Editing a minibinder against holo-ACP synthase from an unclassified Symploca

Target sequence (possibly one domain of the enzyme): MPISRALPNQILIGYDIQSIKELQSKSALLSSPNFFSEYERNYCLKKKEPTASFAGILCVKEAFIKAISGISGIPYFTFSDFEVRHSYNGRPKVLLKGHISQWCEARAIDIDVSISHSGGFAAATVLLYIKGNVCEKGKLCEE

Starting 78-residue binder: GEVIIRVNGGSGYLIDALTAMLESAKELDKEEQKEAIEKLKIWVEYIKIMYGDDLEIVVELKKVEKSLKKFEEEVKKN

Folding the sequences together gives this model.
């Protein structure tokens, strides 16, 4: 039986919206490996409107920051520690690296993302799900 | 169980996140502090590019930049 003294479940939601047209004037940002991985750039550059795809990825990264803001002890990380990938079924997902990956794993944080494009804007929602269950010593936590 | 839900769509949290990361970095060993400083400078660059026309953000960013430069100087002294 799980112990009855569990921490509350938490759902942390960040969202962001980005003008695609405004981002077009920021070509130095879009071409910089500081802000987009090679995987992300190659993905975006194959799209019919590459800037729209870049905007969606930036929305995810900003939405993630908003979702974790207010949590104490956030480790350092930067944009290269996030990689937005699209799975075989086309859904976006986040691959974390470095300290932020370890920090999320230590807290058993599940991450879900959604990206949408409409009317010259990109938008994204990031959901962080933190289960409140407490594992007893030596037992695995249920996922 | 109870579920706590918090939703954030505002813009001011970028500075708050940068500040929190800077404070966390101060507790790291020297080699990790050097890495942290370089990664946080990328955040400063991002905010300048994306929000350089937002006066409130620019003012807050300058305060964080000053703290980051001071931290970098302290790390270099050993």
């Amino acid at each position: 039986m799980p112990i009855s003294r569990a921490l509350p479940n938490q759902i942390l939601i960040g969202y962001d919206i980005q003008s695609i047209k405004e981002l077009q004037s920021k070509s130095a940002l879009l071409s910089s490996p500081n802000f987009f991985s090679e995987y992300e750039r190659n993905y975006c550059l194959k799209k019919k409107e590459p800037t729209a795809s870049f905007a969606g990825i930036l929305c995810v990264k900003e939405a993630f920051i908003k979702a974790i803001s207010g949590i104490s002890g956030i480790p350092y990380f930067t944009f290269s520690d996030f990689e937005v990938r699209h799975s075989y079924n086309g859904r976006p997902k986040v691959l974390l690296k470095g300290h932020i990956s370890q920090w999320c794993e230590a807290r058993a944080i599940d991450i879900d993302v959604s990206i949408s494009h409409s009317g010259g804007f990109a938008a994204a929602t990031v959901l962080l799900y933190i289960k409140g269950n407490v594992c007893e010593k030596g037992k695995l936590c249920e996922e | 169980g109870e579920v706590i839900i918090r939703v954030n769509g505002g813009s001011g949290y970028l500075i708050d996140a940068l500040t929190a990361m800077l404070e966390s970095a101060k507790e790291l060993d020297k080699e990790e502090q050097k890495e942290a400083i370089e990664k946080l400078k990328i955040w400063v660059e991002y905010i300048k590019i994306m929000y350089g026309d937002d006066l409130e953000i620019v003012v807050e960013l300058k305060k964080v930049e000053k703290s980051l430069k001071k931290f970098e100087e302290e790390v270099k002294k050993n």

In the starting model, the binder's first strand paired with the target's strand around Ile11, Ile13 and Tyr15. Its first helix lay against target Ile65 and the loop from Pro75 to Phe77. Its second helix ran from that loop to a largely hydrophobic patch formed by target Leu29, Phe35, Leu58 and Phe79, with Glu62 alongside. All structures and binding effects here were computed, and none was measured. Each trial was compared with the parent sequence, meaning the best design up to that point.

Trial 1, E35K/A36N in the second helix, was predicted to weaken binding. Binder Glu35 had rested against target Tyr76 and hydrogen bonded to it, whereas lysine found no lasting partner. Asn36 still touched that ring, but binder Lys39 lost its backbone hydrogen bond to target Thr78. Either the missing glutamate or the extra bulk at 36 could have unsettled this region.

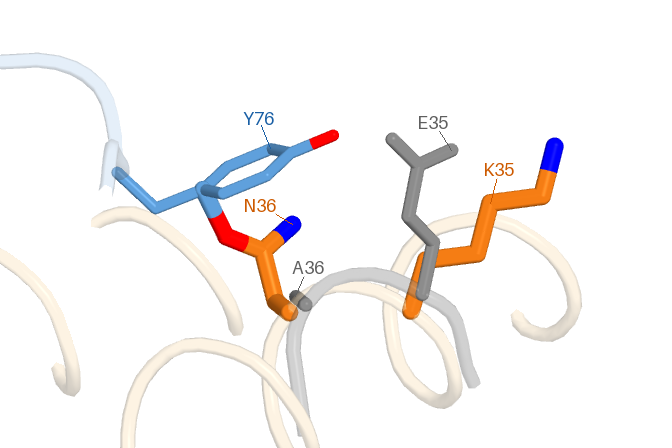
E35K/A36N beside target Tyr76, with old side chains in gray, new ones in orange and target residues in blue. Throughout, dashed lines are the polar contacts of just the one model drawn; the text follows the consensus of the predictions, so the two can differ.

In trial 2, A36G/K39R in the same helix left predicted binding about the same. Glycine gave up most of the alanine's contact with target Tyr76. Arginine preserved the lysine's salt bridge to target Asp81, losing contact with Phe77 but adding a hydrogen bond to Ser80. Either long, positive side chain seemed to suit this spot. The parent sequence stayed.

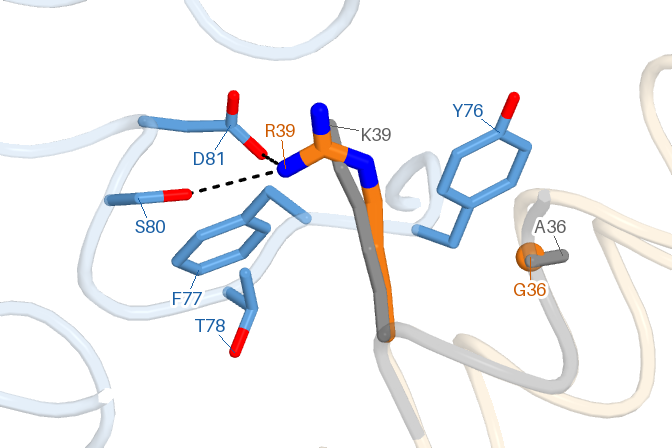
A36G/K39R with target Tyr76, Phe77, Thr78, Ser80 and Asp81.

Trial 3 introduced V7L/Y46M and was expected to give a weaker binder. In the second helix, Tyr46 had spanned target Leu29, Phe35, Leu58 and Phe79 while hydrogen bonding to Glu62. Methionine kept the phenylalanines and reached Asn34, but lost the leucines and the hydrogen bond. On the binder's strand, Leu7 lost contact with target Tyr15, as did the backbone of neighboring Asn8, so both edits may have contributed.

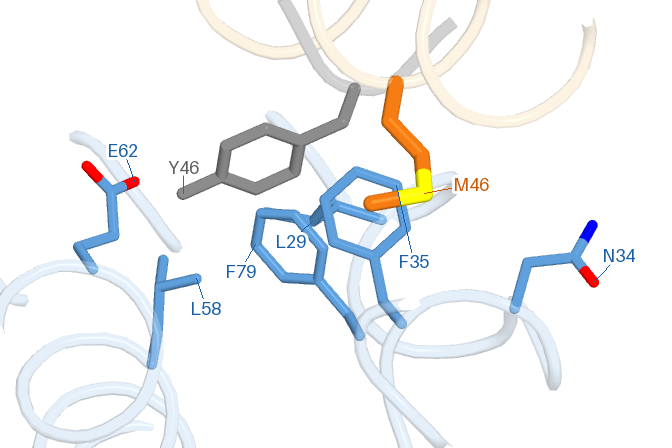
Y46M among target Leu29, Asn34, Phe35, Leu58, Glu62 and Phe79.

E2I/Y46K, in trial 4, was predicted to destabilize the complex. Binder Lys46 formed a salt bridge with target Glu62 but did not reach Leu29 or Leu58. A charge pair probably could not repay the loss of a ring in such hydrophobic surroundings. Near the binder's N terminus, Ile2 lost the backbone hydrogen bond to target Asn9, and the adjoining strand contacts thinned.

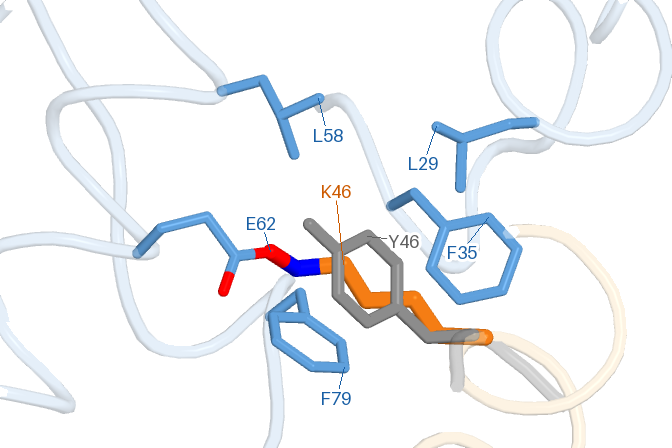
Y46K with target Leu29, Phe35, Leu58, Glu62 and Phe79.

Trial 5 tested N8T/L14H, with no appreciable change in predicted binding. At the end of the binder's strand, Thr8 held on to target Lys66 but lost the hydrogen bond to Ser69 and the backbone pairing with Ile13 and Tyr15. In the first helix, His14 traded leucine's hydrophobic contact with target Ile65 for a hydrogen bond to Glu62. Gains and losses may have offset each other, and neither edit was kept.

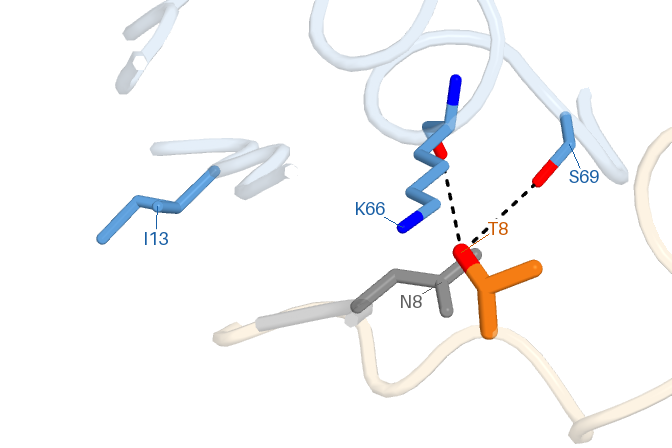
N8T near target Ile13, Lys66 and Ser69.

With V3N/I42V in trial 6, the expected binding strength again hardly moved. On the binder's strand, Asn3 replaced valine's contacts with target Asn9 and Ile11 by a hydrogen bond to Asn9. In the second helix, Val42 still met target Asn34 and Phe35, suggesting that isoleucine's extra carbon was dispensable. The parent sequence was retained.

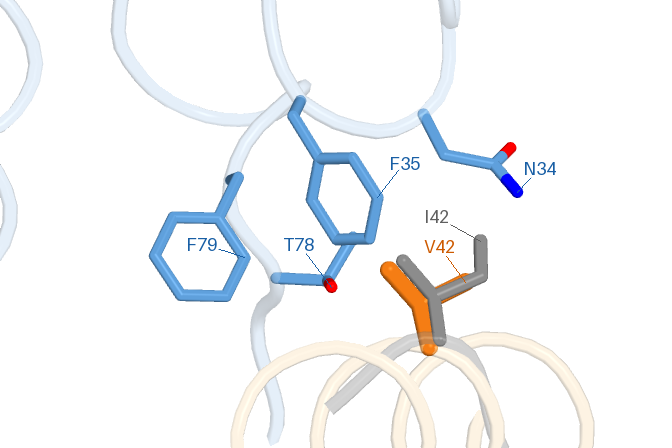
I42V with target Asn34, Phe35, Thr78 and Phe79.

Trial 7, M21F/Y46I, was predicted to weaken binding severely. The short, branched Ile46 reached only target Phe35 and Phe79, giving up the leucines and Glu62. In the first helix, Phe21 kept methionine's contacts along the target loop and added Ile74, yet binder Glu35 came away from target Tyr76 and Lys39 from Phe77. The rigid ring may have disturbed that loop, compounding the loss of Tyr46.

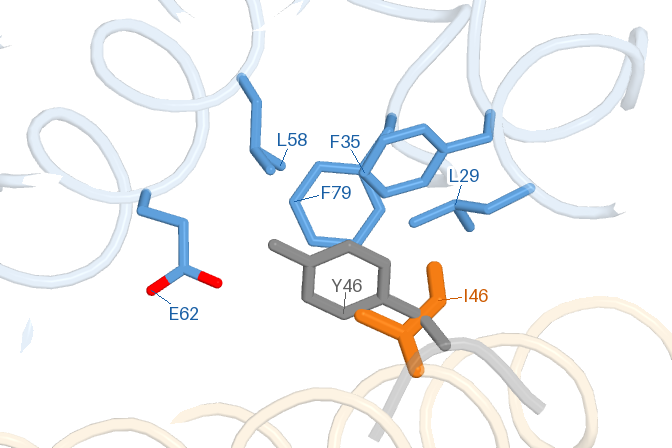
Y46I amid target Leu29, Phe35, Leu58, Glu62 and Phe79.

Trial 8 combined I4E/N8T on the binder's strand and was expected to bind about as well as the parent sequence, which stayed. Glu4 kept isoleucine's contact with target Pro8 and its backbone bonds to Asn9 and Ile11, as befits a position working mainly through its backbone. Thr8 again held target Lys66 without bonding to Ser69, so that bond appeared unnecessary.

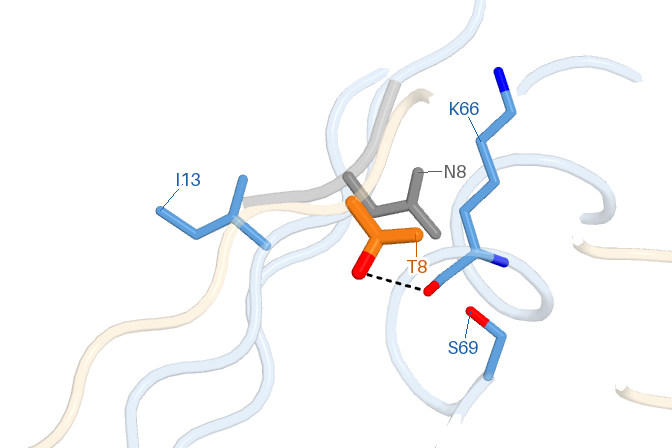
N8T alongside target Ile13, Lys66 and Ser69.

L14F/M21H, both in the first helix, made up trial 9 and was predicted to destabilize the complex. Binder Phe14 leaned against target Glu62 instead of Ile65, exchanging a hydrophobic neighbor for a charged one. His21 retained target Tyr76 and Phe77 but lost Pro75, and binder Glu32 lost its hydrogen bond to target His99. Flexible aliphatic chains may fit these places better than rings, though the two effects could not be separated.

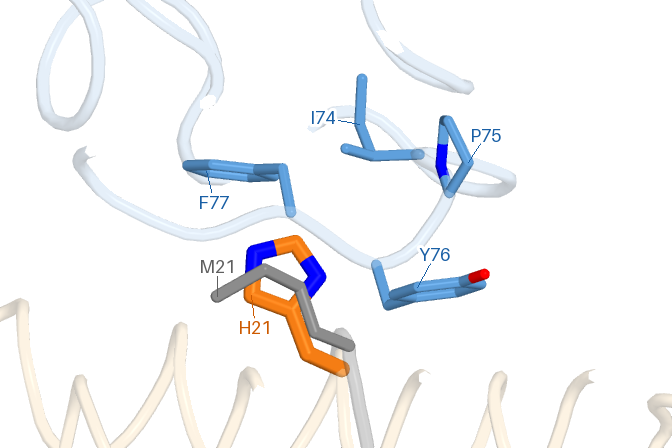
M21H against target Ile74, Pro75, Tyr76 and Phe77.

Trial 10 brought E45Q/M50Y into the second helix, and predicted binding was essentially unchanged. Binder Gln45 stayed against target Phe35 and added a hydrogen bond to Asn34. Tyr50 kept target Leu23 and Lys26, exchanged Leu58 for Leu29, and hydrogen bonded to Gln18. The new bonds brought no net benefit, perhaps because polar groups must shed water to form them. Neither edit was adopted.

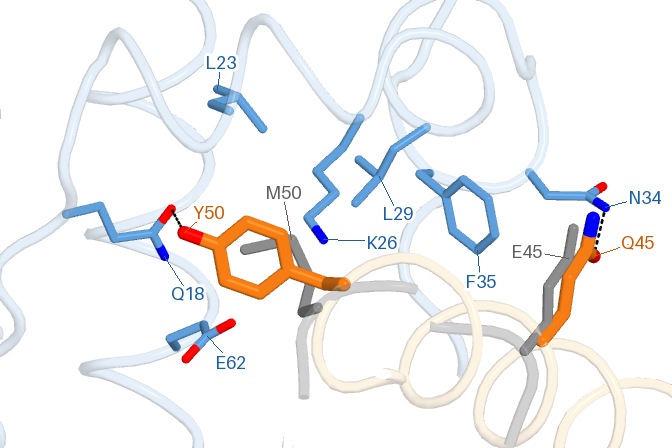
E45Q/M50Y with target Gln18, Leu23, Lys26, Leu29, Asn34, Phe35 and Glu62.

Trial 11, G10M/A17V, was predicted to strengthen binding. In the first helix, Ala17 had only grazed target Ile65, whereas valine nestled against Ile65, Ser69 and Phe77, plausibly filling a hydrophobic gap. Met10, in the preceding loop, made no persistent target contact, though an indirect effect remained possible. The binder's strand contacts also shifted, with Arg6 gaining a salt bridge to target Glu136 and Ile4 losing its hold on Pro8 and Asn9. Both edits entered the parent sequence.

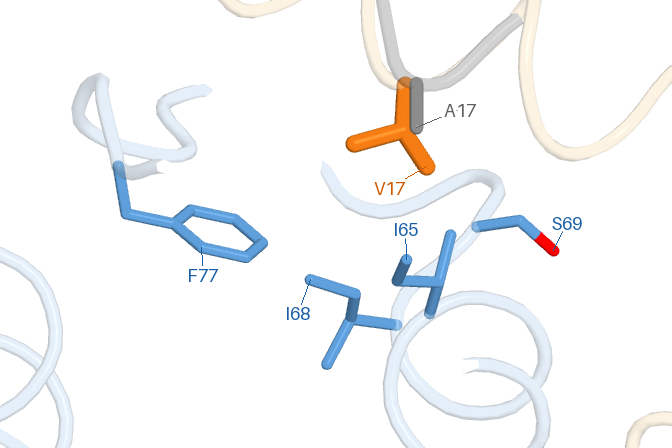
A17V with target Ile65, Ile68, Ser69 and Phe77.

In trial 12, R6H/L14H was expected to produce a weaker binder. On the strand, His6 stayed against target Leu12 and made backbone bonds to Ile11 and Ile13, but lost the salt bridge to Glu136. Binder His14 once more swapped target Ile65 for a hydrogen bond to Glu62, while binder Tyr13 lost its packing against that glutamate. L14H had been part of a neutral pair earlier, so the cost may have come from the salt bridge or the changed surroundings.

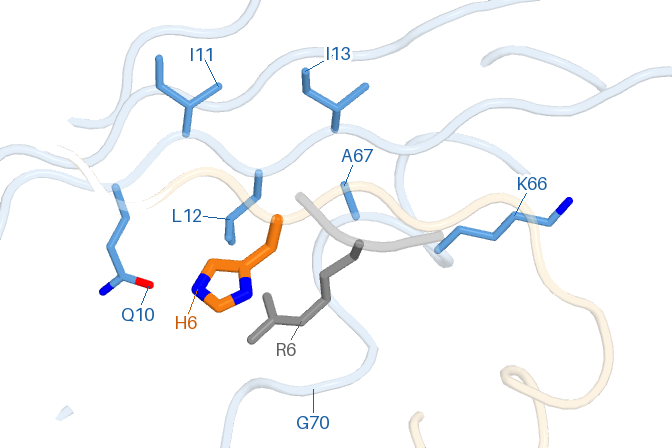
R6H near target Gln10, Ile11, Leu12 and Ile13.

Trial 13, A20Y/A36K, was predicted to destabilize the complex sharply. In the first helix, Tyr20 reached target Gly73, Ile74 and Lys137, where alanine had just brushed Ile74. In the second, Lys36 still touched target Tyr76. However, binder Met21, Ser24 and Leu28 lost contacts with target Pro75, Ile74 and Tyr76, respectively. Replacing small residues with large ones probably crowded the loop and displaced existing contacts.

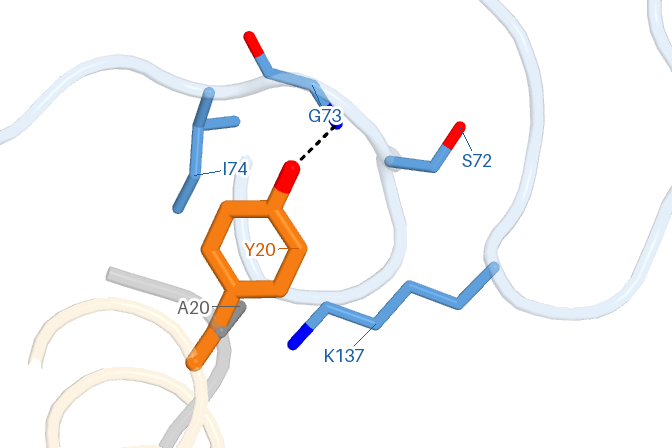
A20Y beside target Ser72, Gly73, Ile74 and Lys137.

V3Y/Y13A followed in trial 14 and was expected to make a stronger binder. On the strand, Tyr3 extended valine's contact with target Ile11 to Asn9 and Tyr129. In the first helix, Ala13 kept only target Lys66, surrendering tyrosine's contacts with Glu62 and Ile65. Backbone pairing returned between binder Ile4 and target Asn9, and between binder Arg6 and target Ile11, although the Glu136 salt bridge disappeared. Broader coverage at 3, relief of crowding at 13, or both could explain the gain. Both edits were carried forward.

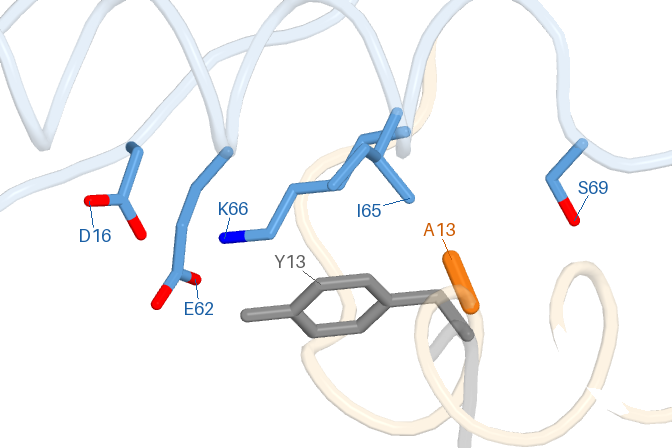
Y13A with target Asp16, Glu62, Ile65, Lys66 and Ser69.

For trial 15, A36I/M50N in the second helix was predicted to weaken binding. Binder Asn50 hydrogen bonded to target Lys26 and Glu62 and touched Leu29, but abandoned methionine's contacts with Leu23 and Leu58. Since tyrosine had been tolerated here, a large nonpolar surface may be what matters. Ile36 remained against target Tyr76, but binder Glu35 lost its hydrogen bond to that residue, again suggesting limited room.

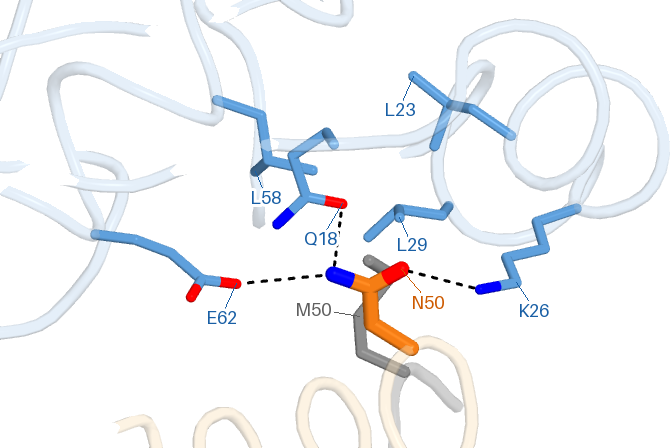
M50N among target Gln18, Leu23, Lys26, Leu29, Leu58 and Glu62.

Trial 16 placed L14H/D16A in the first helix and was expected to yield a weaker binder. His14 kept leucine's contacts with target Glu62 and Ile65 and added a hydrogen bond to Glu62, while Ala16, like the aspartate, only skimmed target Ser69. These local contacts did not explain the result. Farther away, the first helix gained contacts with target Ile74, while binder Lys39, Met50 and Tyr51 each lost one of their interactions, hinting at a shift in seating.

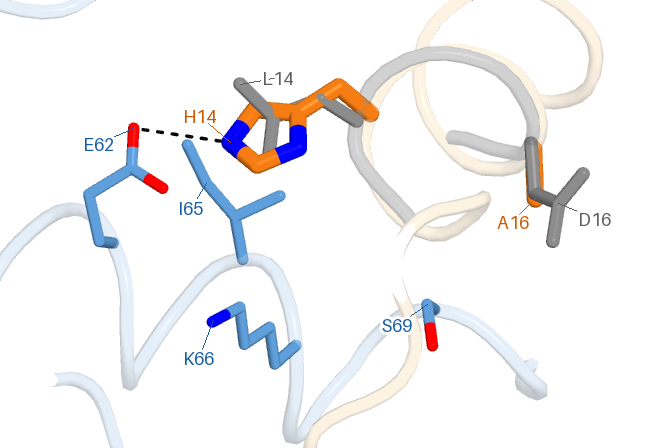
L14H/D16A near target Glu62, Ile65, Lys66 and Ser69.

Trial 17, R6H/S24N, made little difference to predicted binding. His6 maintained the strand's backbone bonds to target Ile11 and Ile13 but lost contact with Leu12, and this time there was no salt bridge to forfeit. In the first helix, Asn24 hydrogen bonded to the backbone of target Ile74, which serine had scarcely reached. These small changes may have cancelled, and the parent sequence stood.

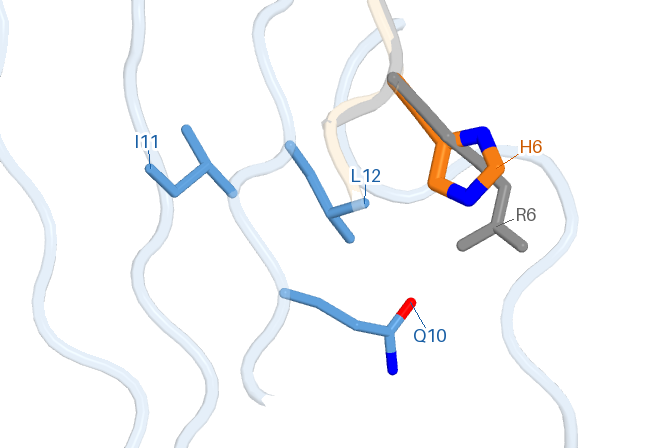
R6H with target Gln10, Ile11 and Leu12.

The best design overall was the one from trial 14, carrying V3Y/G10M/Y13A/A17V. It was expected to be a far stronger binder than the starting design, and its interface was modelled with confidence.

Final sequence: GEYIIRVNGMSGALIDVLTAMLESAKELDKEEQKEAIEKLKIWVEYIKIMYGDDLEIVVELKKVEKSLKKFEEEVKKN

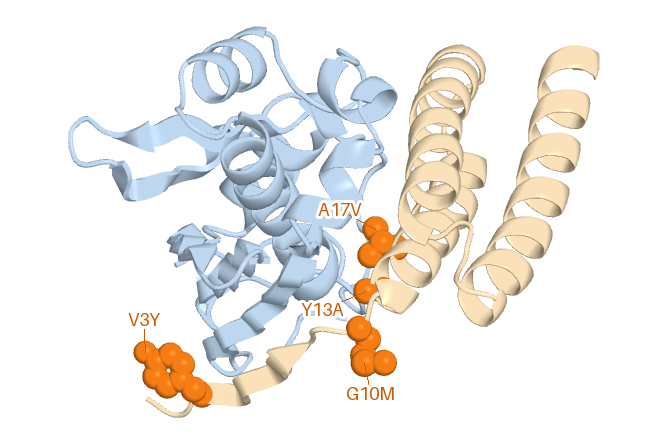
The whole final complex, with the target in pale blue, the binder in pale orange and side chains that differ from the start as orange spheres.

Because edits came in pairs, preferences at single positions remain inferences. The predictions favored a binder strand paired with target Asn9 through Tyr15, with some side-chain freedom at binder positions 4, 6 and 8. They also favored the combination of an aromatic residue at 3 reaching target Tyr129, a small residue at 13, and a compact hydrophobic one at 17 against target Ile65 and Ile68. Met10 came along without a clear role.

In the second helix, the predictions favored tyrosine at 46, whose ring covered the hydrophobic patch while its hydroxyl could bond to target Glu62. Every pair replacing it fared worse. A long positive side chain suited 39, opposite target Asp81, and a large, mostly nonpolar one suited 50, near target Leu23. Binder Trp43 lay against target Ile65, Phe77 and Phe79 but was never varied. Around the target's Tyr76 loop, the best models kept methionine at binder position 21, glutamate at 35 and small residues at 20 and 36. The predictions argued against adding bulk beside that loop, and gave no reward for trading hydrophobic contact at 14, 46 or 50 for a new hydrogen bond or salt bridge.